User: The target is L-2,4-diaminobutyric acid acetyltransferase from Streptomyces regalis: MKARLRHPHVQDGAAVWGLARDVGLADLDPSYSYLMWCRDFAATSVVARPTDGGAPLGFVTGYRRPEAADTLFVRQVAVARAARDQGLELAMLEWLAGNVPDLRYVETTVTPDDEPAARLFSAFAAANHGQPHRHALFAPDQFPDSHEPEILFRIRL

The starting nanobody, numbered sequentially, is: QVQLVESGGGVVQTGDSLMLSCTVSGHTSNIDRIGWFRQTPRKQREFVAAIYVDNGGTIYGNSVKGRFTVSRDNAKNMVYLRMNSLKPEDTAVYFCAVLLDVVLGESESEIKNYWGQGTQVTVSS

Expert: All the structures and effects discussed here are computed predictions, judged at the binding interface, and none is measured.

User: What happens with I31R and R33Q in the nanobody's CDR1?

Expert: This candidate ranks far lower than the start. Originally, the Ile31 backbone hydrogen-bonds to target Arg4, and Arg33 to target Asn99. The candidate has no reliable pose, so its contacts are unknown, though a new arginine near Arg4 could bring repulsion.

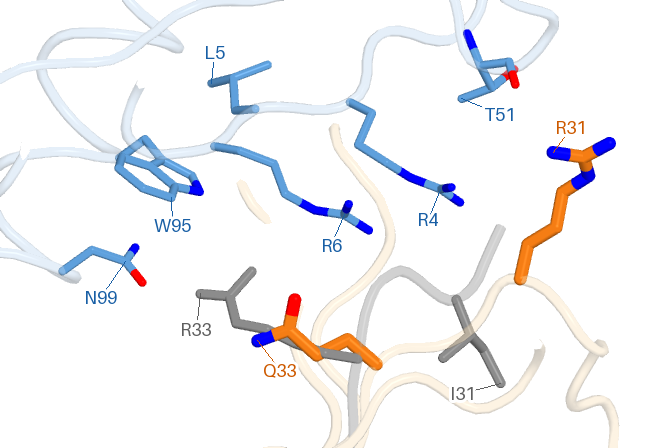
I31R and R33Q overlaid on the earlier pose near target Arg4, Arg6 and Asn99, with old side chains gray, new ones orange and target residues blue. Only one of the repeated predictions is pictured each time, with dashes for its possible hydrogen bonds; the discussion ignores those that don't recur across predictions.

User: And D32T in CDR1 with G105Y in CDR3?

Expert: Predicted affinity falls sharply, and the placement becomes uncertain. Asp32 forms salt bridges with target Arg4 and Arg6, which neutral threonine cannot do. Tyrosine also adds bulk where Gly105 grazes target Gln86, so either change could be responsible.

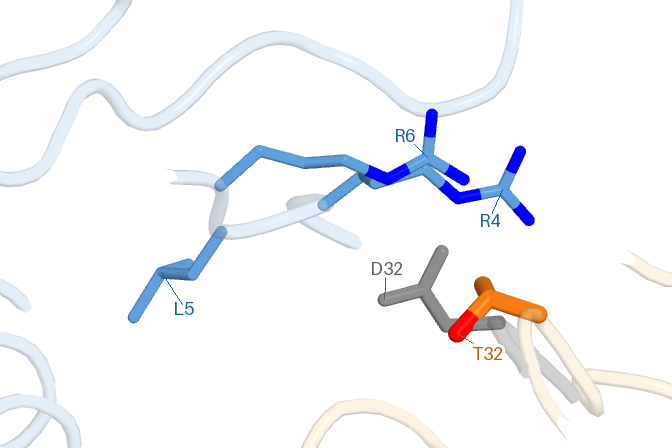
D32T overlaid on the earlier pose, with target Arg4, Leu5 and Arg6.

User: What about S29Q and N30W in CDR1?

Expert: The pair is predicted to be strongly deleterious. Ser29 hydrogen-bonds to target Lys2, and Asn30 rests against it. Larger residues may crowd that lysine, but no dependable pose confirms this.

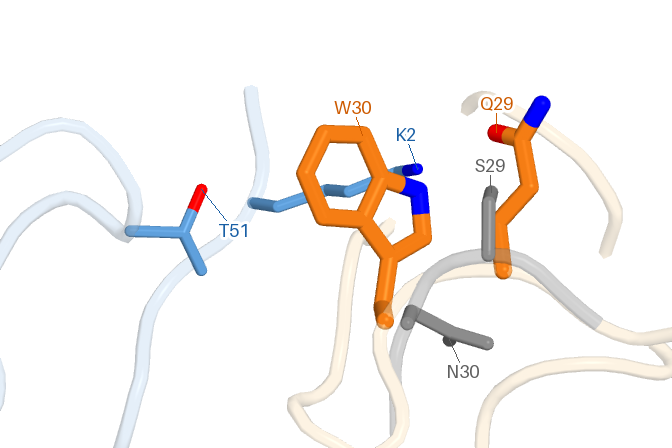
S29Q and N30W overlaid on the earlier pose, with target Lys2 and Thr51.

User: How do V103F and G105T fare in CDR3?

Expert: Predicted binding is greatly reduced. Val103 only brushes target Met1 and Lys2, as Gly105 does target Gln86. Both replacements add bulk, but the model cannot place the candidate with confidence, leaving the cause open.

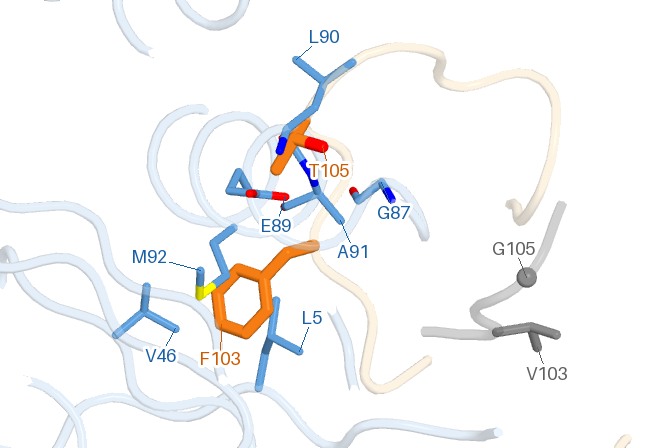
V103F and G105T overlaid on the earlier pose, with target residues including Leu5, Gly87 and Ala91.

User: Suppose Y52W in CDR2 accompanies S109T in CDR3?

Expert: The predicted effect is strongly negative, with no trustworthy pose. Tyr52 lies against target Arg6, while Ser109 hydrogen-bonds to the backbone of target Gln86 and contacts Gly87. Either larger side chain might fit poorly.

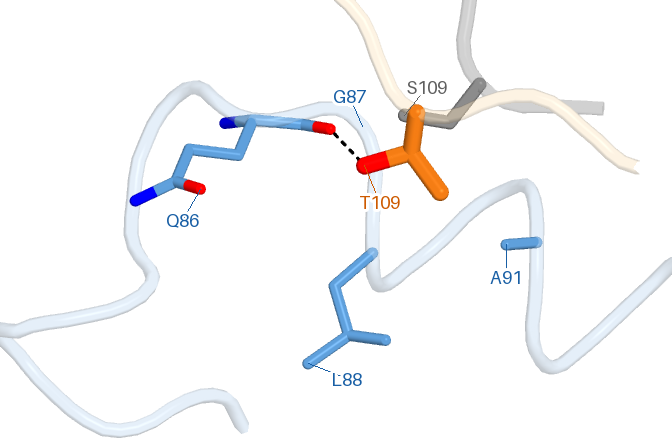
S109T with target Gln86, Gly87, Leu88 and Ala91.

User: And Y52F alone?

Expert: It ranks far lower, with no credible placement. Phenylalanine keeps the ring that meets target Arg6 and drops only the hydroxyl, so the known contacts do not explain the loss.

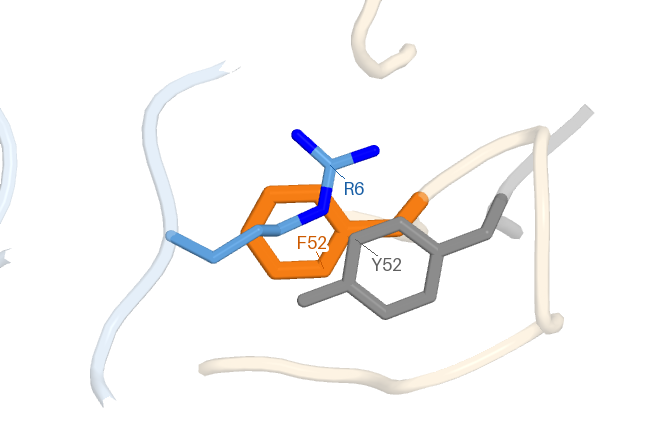
Y52F with target Arg6.

User: What do S29P and R33Y do?

Expert: Predicted affinity falls steeply, and the pose is unresolved. Both replace side chains at positions that hydrogen-bond to the target, at Lys2 and Asn99 respectively. Proline also constrains the loop, but the effects cannot be separated.

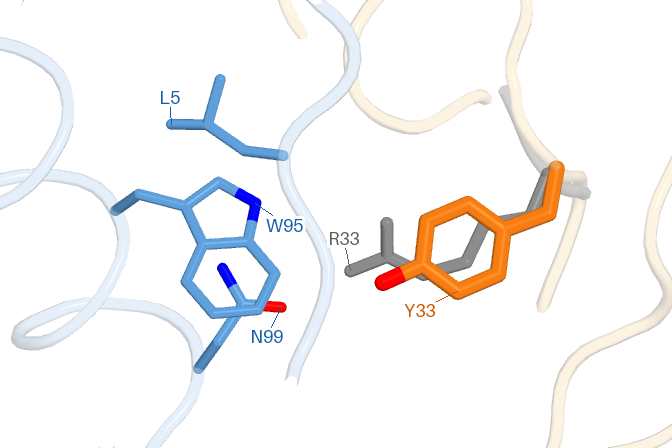
R33Y overlaid on the earlier pose, with target Leu5, Trp95 and Asn99.

User: How about I31D with D101Y in CDR3?

Expert: Together they are predicted to be highly deleterious. Ile31 reaches target Arg4 through its backbone, while Asp101 salt-bridges to Arg4 and contacts target Thr51. Tyrosine might be too large there, though no reliable pose is available to check.

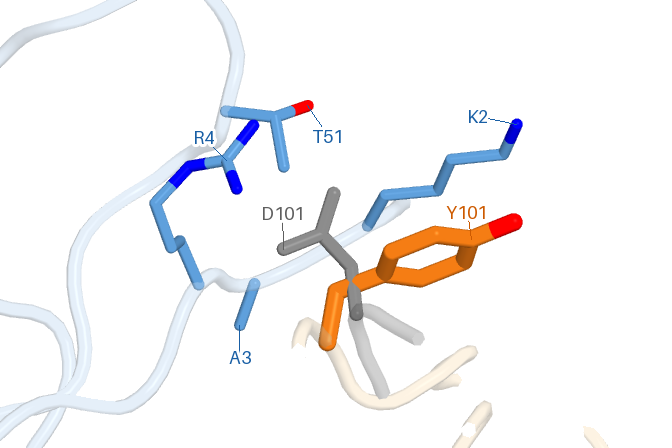
D101Y with target Lys2, Ala3, Arg4 and Thr51.

User: What about V103Y by itself?

Expert: Predicted binding is much reduced, with no convincing pose. Although valine scarcely meets target Met1 and Lys2, this result and the earlier phenylalanine candidate suggest that an aromatic ring is poorly accommodated.

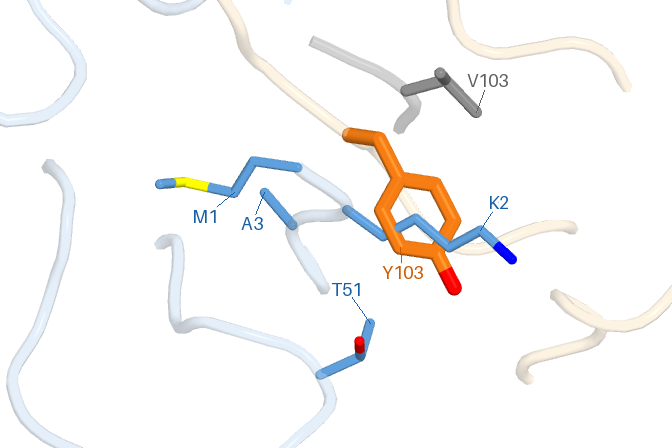
V103Y overlaid on the earlier pose, with target Met1, Lys2, Ala3 and Thr51.

User: And V103D with S109A?

Expert: Predicted affinity rises, and this candidate replaces the start as the current lead. Asp103 turns a glancing contact into a salt bridge with target Lys2, though binder Ser29 loses its hydrogen bond to that lysine. Ala109 still contacts target Gly87 and bonds to Gln86 backbone to backbone, needing no hydroxyl. The charge pairing is a plausible reason, but neither change is isolated.

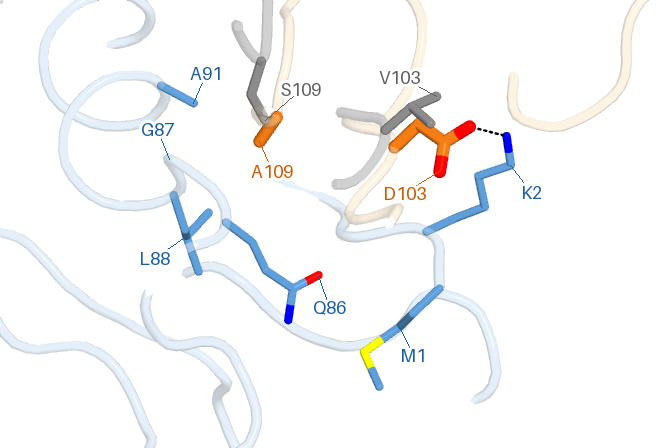
V103D and S109A with target residues including Lys2, Gln86 and Gly87.

User: What does D101E do to the current lead?

Expert: The predicted effect is sharply negative, and the placement is unreliable. Glutamate keeps the charge that pairs with target Arg4, so its extra length may be awkward between Arg4 and Thr51.

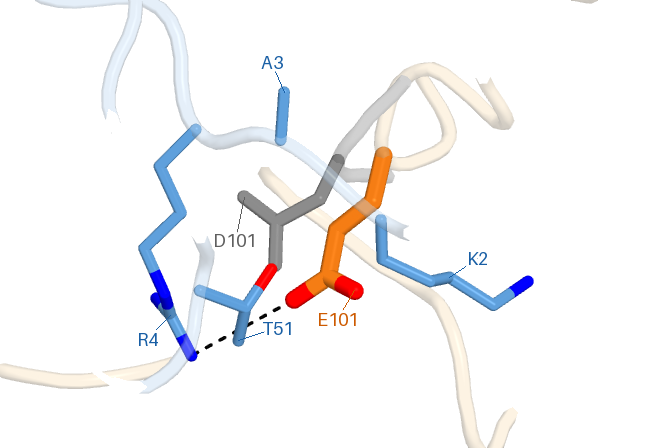
D101E with target Lys2, Ala3, Arg4 and Thr51.

User: And D101L?

Expert: Predicted binding is improved, making this the current lead. Leucine gives up the salt bridge but packs against target Lys2 as well as Arg4 and Thr51. It branches at the same carbon as aspartate and can cover the nonpolar stems of lysine and arginine, so fit seems to matter more than charge here. The gain comes despite lost packing between binder Asn30, Asp32 and Ala109 and target Lys2, Arg4 and Gly87, respectively.

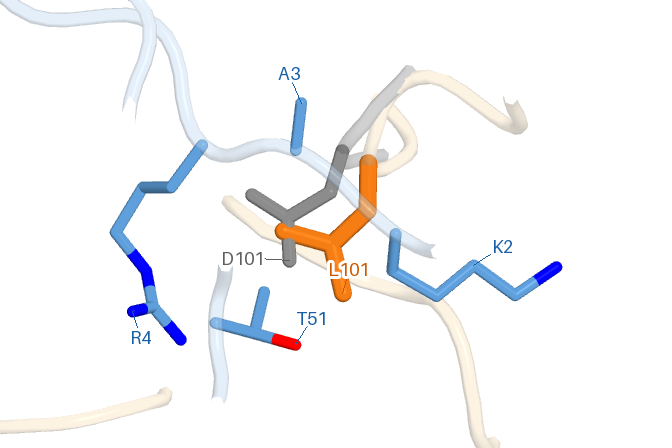
D101L with target Lys2, Ala3, Arg4 and Thr51.

User: What about N30D with G57N in CDR2?

Expert: This candidate ranks higher and becomes the current lead. Where Asn30 now only skims target Lys2, Asp30 packs against it and forms a salt bridge. Position 57 has no persistent target contact either way, so N30D is the likelier contributor, though it is not tested alone. Binder Ala109 regains target Gly87, while binder Leu104 stops packing against target Met1.

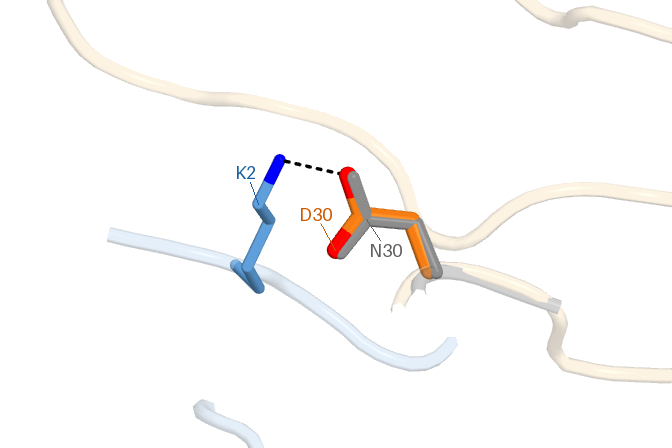
N30D with target Lys2.

User: How do I34M in CDR1 and E108G in CDR3 fare?

Expert: Predicted affinity falls. The nanobody adopts a different pose, with position 108 moving from the fringe of target Gln86 and Gly87 to that of Leu5, Arg6 and Trp95. Position 34 makes no lasting target contact before or after. Glycine may loosen the loop, but either change could drive the move.

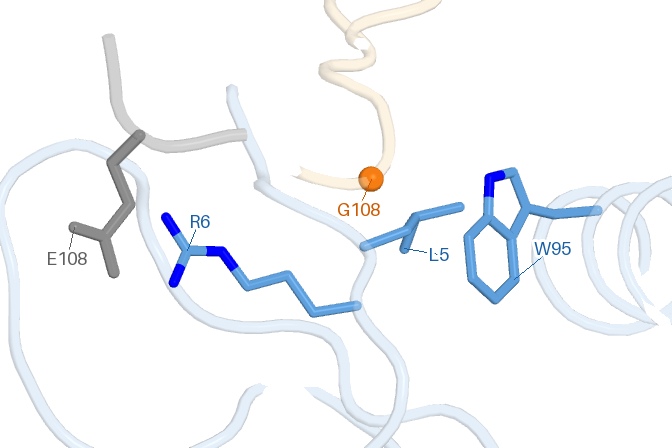
E108G with the old binder overlaid on the new pose, near target Leu5, Arg6 and Trp95.

User: What happens with G105P?

Expert: It is predicted to be deleterious. In the current lead, the Gly105 backbone hydrogen-bonds to target Gln86. Proline loses that contact and the pose changes, perhaps because its ring restricts the backbone and removes the amide hydrogen.

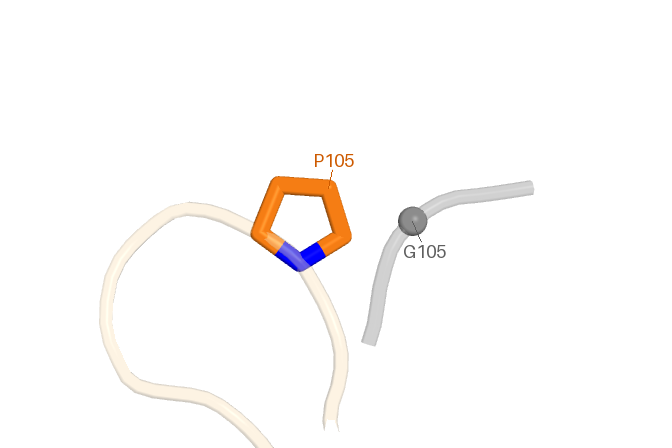
G105P with the old binder overlaid on the new pose and no target residue close enough to draw.

User: And I34M alone?

Expert: Predicted binding is greatly reduced. Neither residue has a steady contact with the target, yet the pose shifts and binder Ala109 loses its packing on target Gly87. The effect is presumably indirect, perhaps through support of the loops.

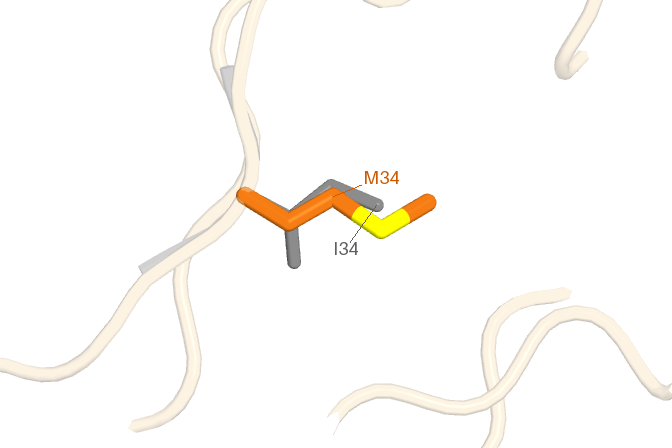
I34M with the old binder overlaid on the new pose and no target residue close enough to draw.

User: What about Y52L with N113R in CDR3?

Expert: The pair is predicted to be roughly neutral, so the current lead stays. Leucine preserves the packing on target Arg6, and Arg113 grazes target Gly98 and Asn99 where asparagine had no steady contact. Binder Arg33 loses its bond to Asn99 and sits near the like-charged Arg6, which may offset any gain.

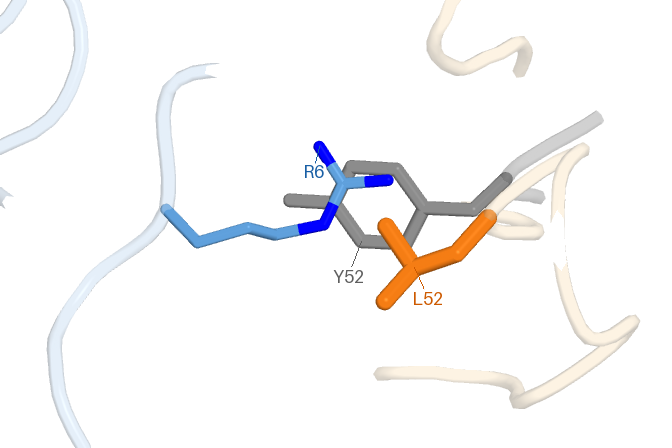
Y52L with target Arg6.

User: And Y52L with E108G?

Expert: This candidate ranks far lower. In a different pose, Leu52 meets target Ala127 instead of Arg6, and Gly108 brushes target Leu5 and Trp95 instead of Gln86 and Gly87. Both candidates with E108G change pose, hinting that Glu108 matters despite its faint contacts.

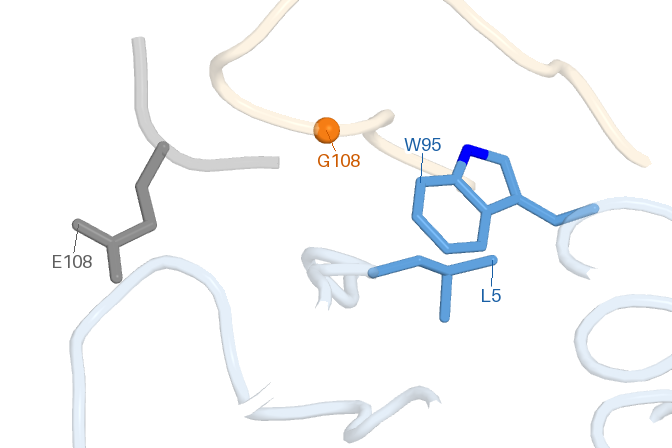
E108G with the old binder overlaid on the new pose, near target Leu5 and Trp95.

User: Which design is best overall, and what does this target want?

Expert: The best carries N30D, G57N, D101L, V103D and S109A, and ranks far higher than the start, with a confidently predicted interface: QVQLVESGGGVVQTGDSLMLSCTVSGHTSDIDRIGWFRQTPRKQREFVAAIYVDNGNTIYGNSVKGRFTVSRDNAKNMVYLRMNSLKPEDTAVYFCAVLLLVDLGESEAEIKNYWGQGTQVTVSS

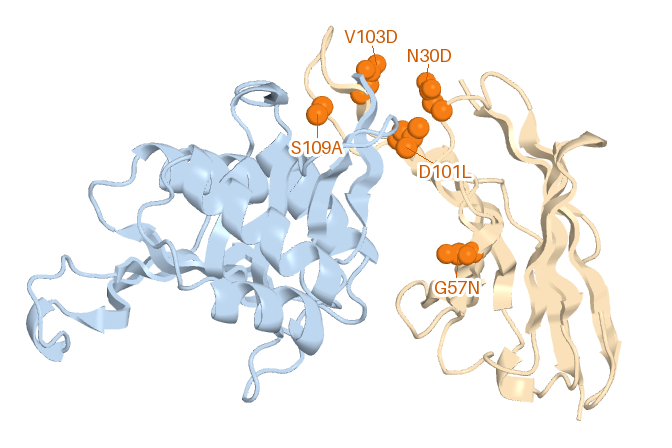
The whole final complex, with the target pale blue, the binder pale orange and side chains that differ from the start as orange spheres.

The predictions favor acidic side chains around the target's basic N-terminal strand: binder Asp30 and Asp103 for Lys2, and Asp32 and Asp54 for Arg4 and Arg6. Binder Tyr52 also packs on Arg6. At binder position 101 they favor compact, nonpolar leucine, even over a salt bridge.

CDR3 supplies backbone hydrogen bonds, from Val102 to target Ala3, Leu104 to target Met1, and Gly105 and Ala109 to target Gln86, with small residues apparently suiting those last two positions. Nonpolar Val102, Leu104 and Ile111 cover target Leu5, Leu88, and Ala91 and Trp95, respectively, while binder Arg33 bonds to target Asn99.

In the binder, the predictions argue against aromatics at 103, glutamate at 101, phenylalanine at 52, proline at 105 and methionine at 34. Glycine at 108 and bulky residues at 29, 30 and 101 also look unfavorable, though that evidence comes only from paired changes.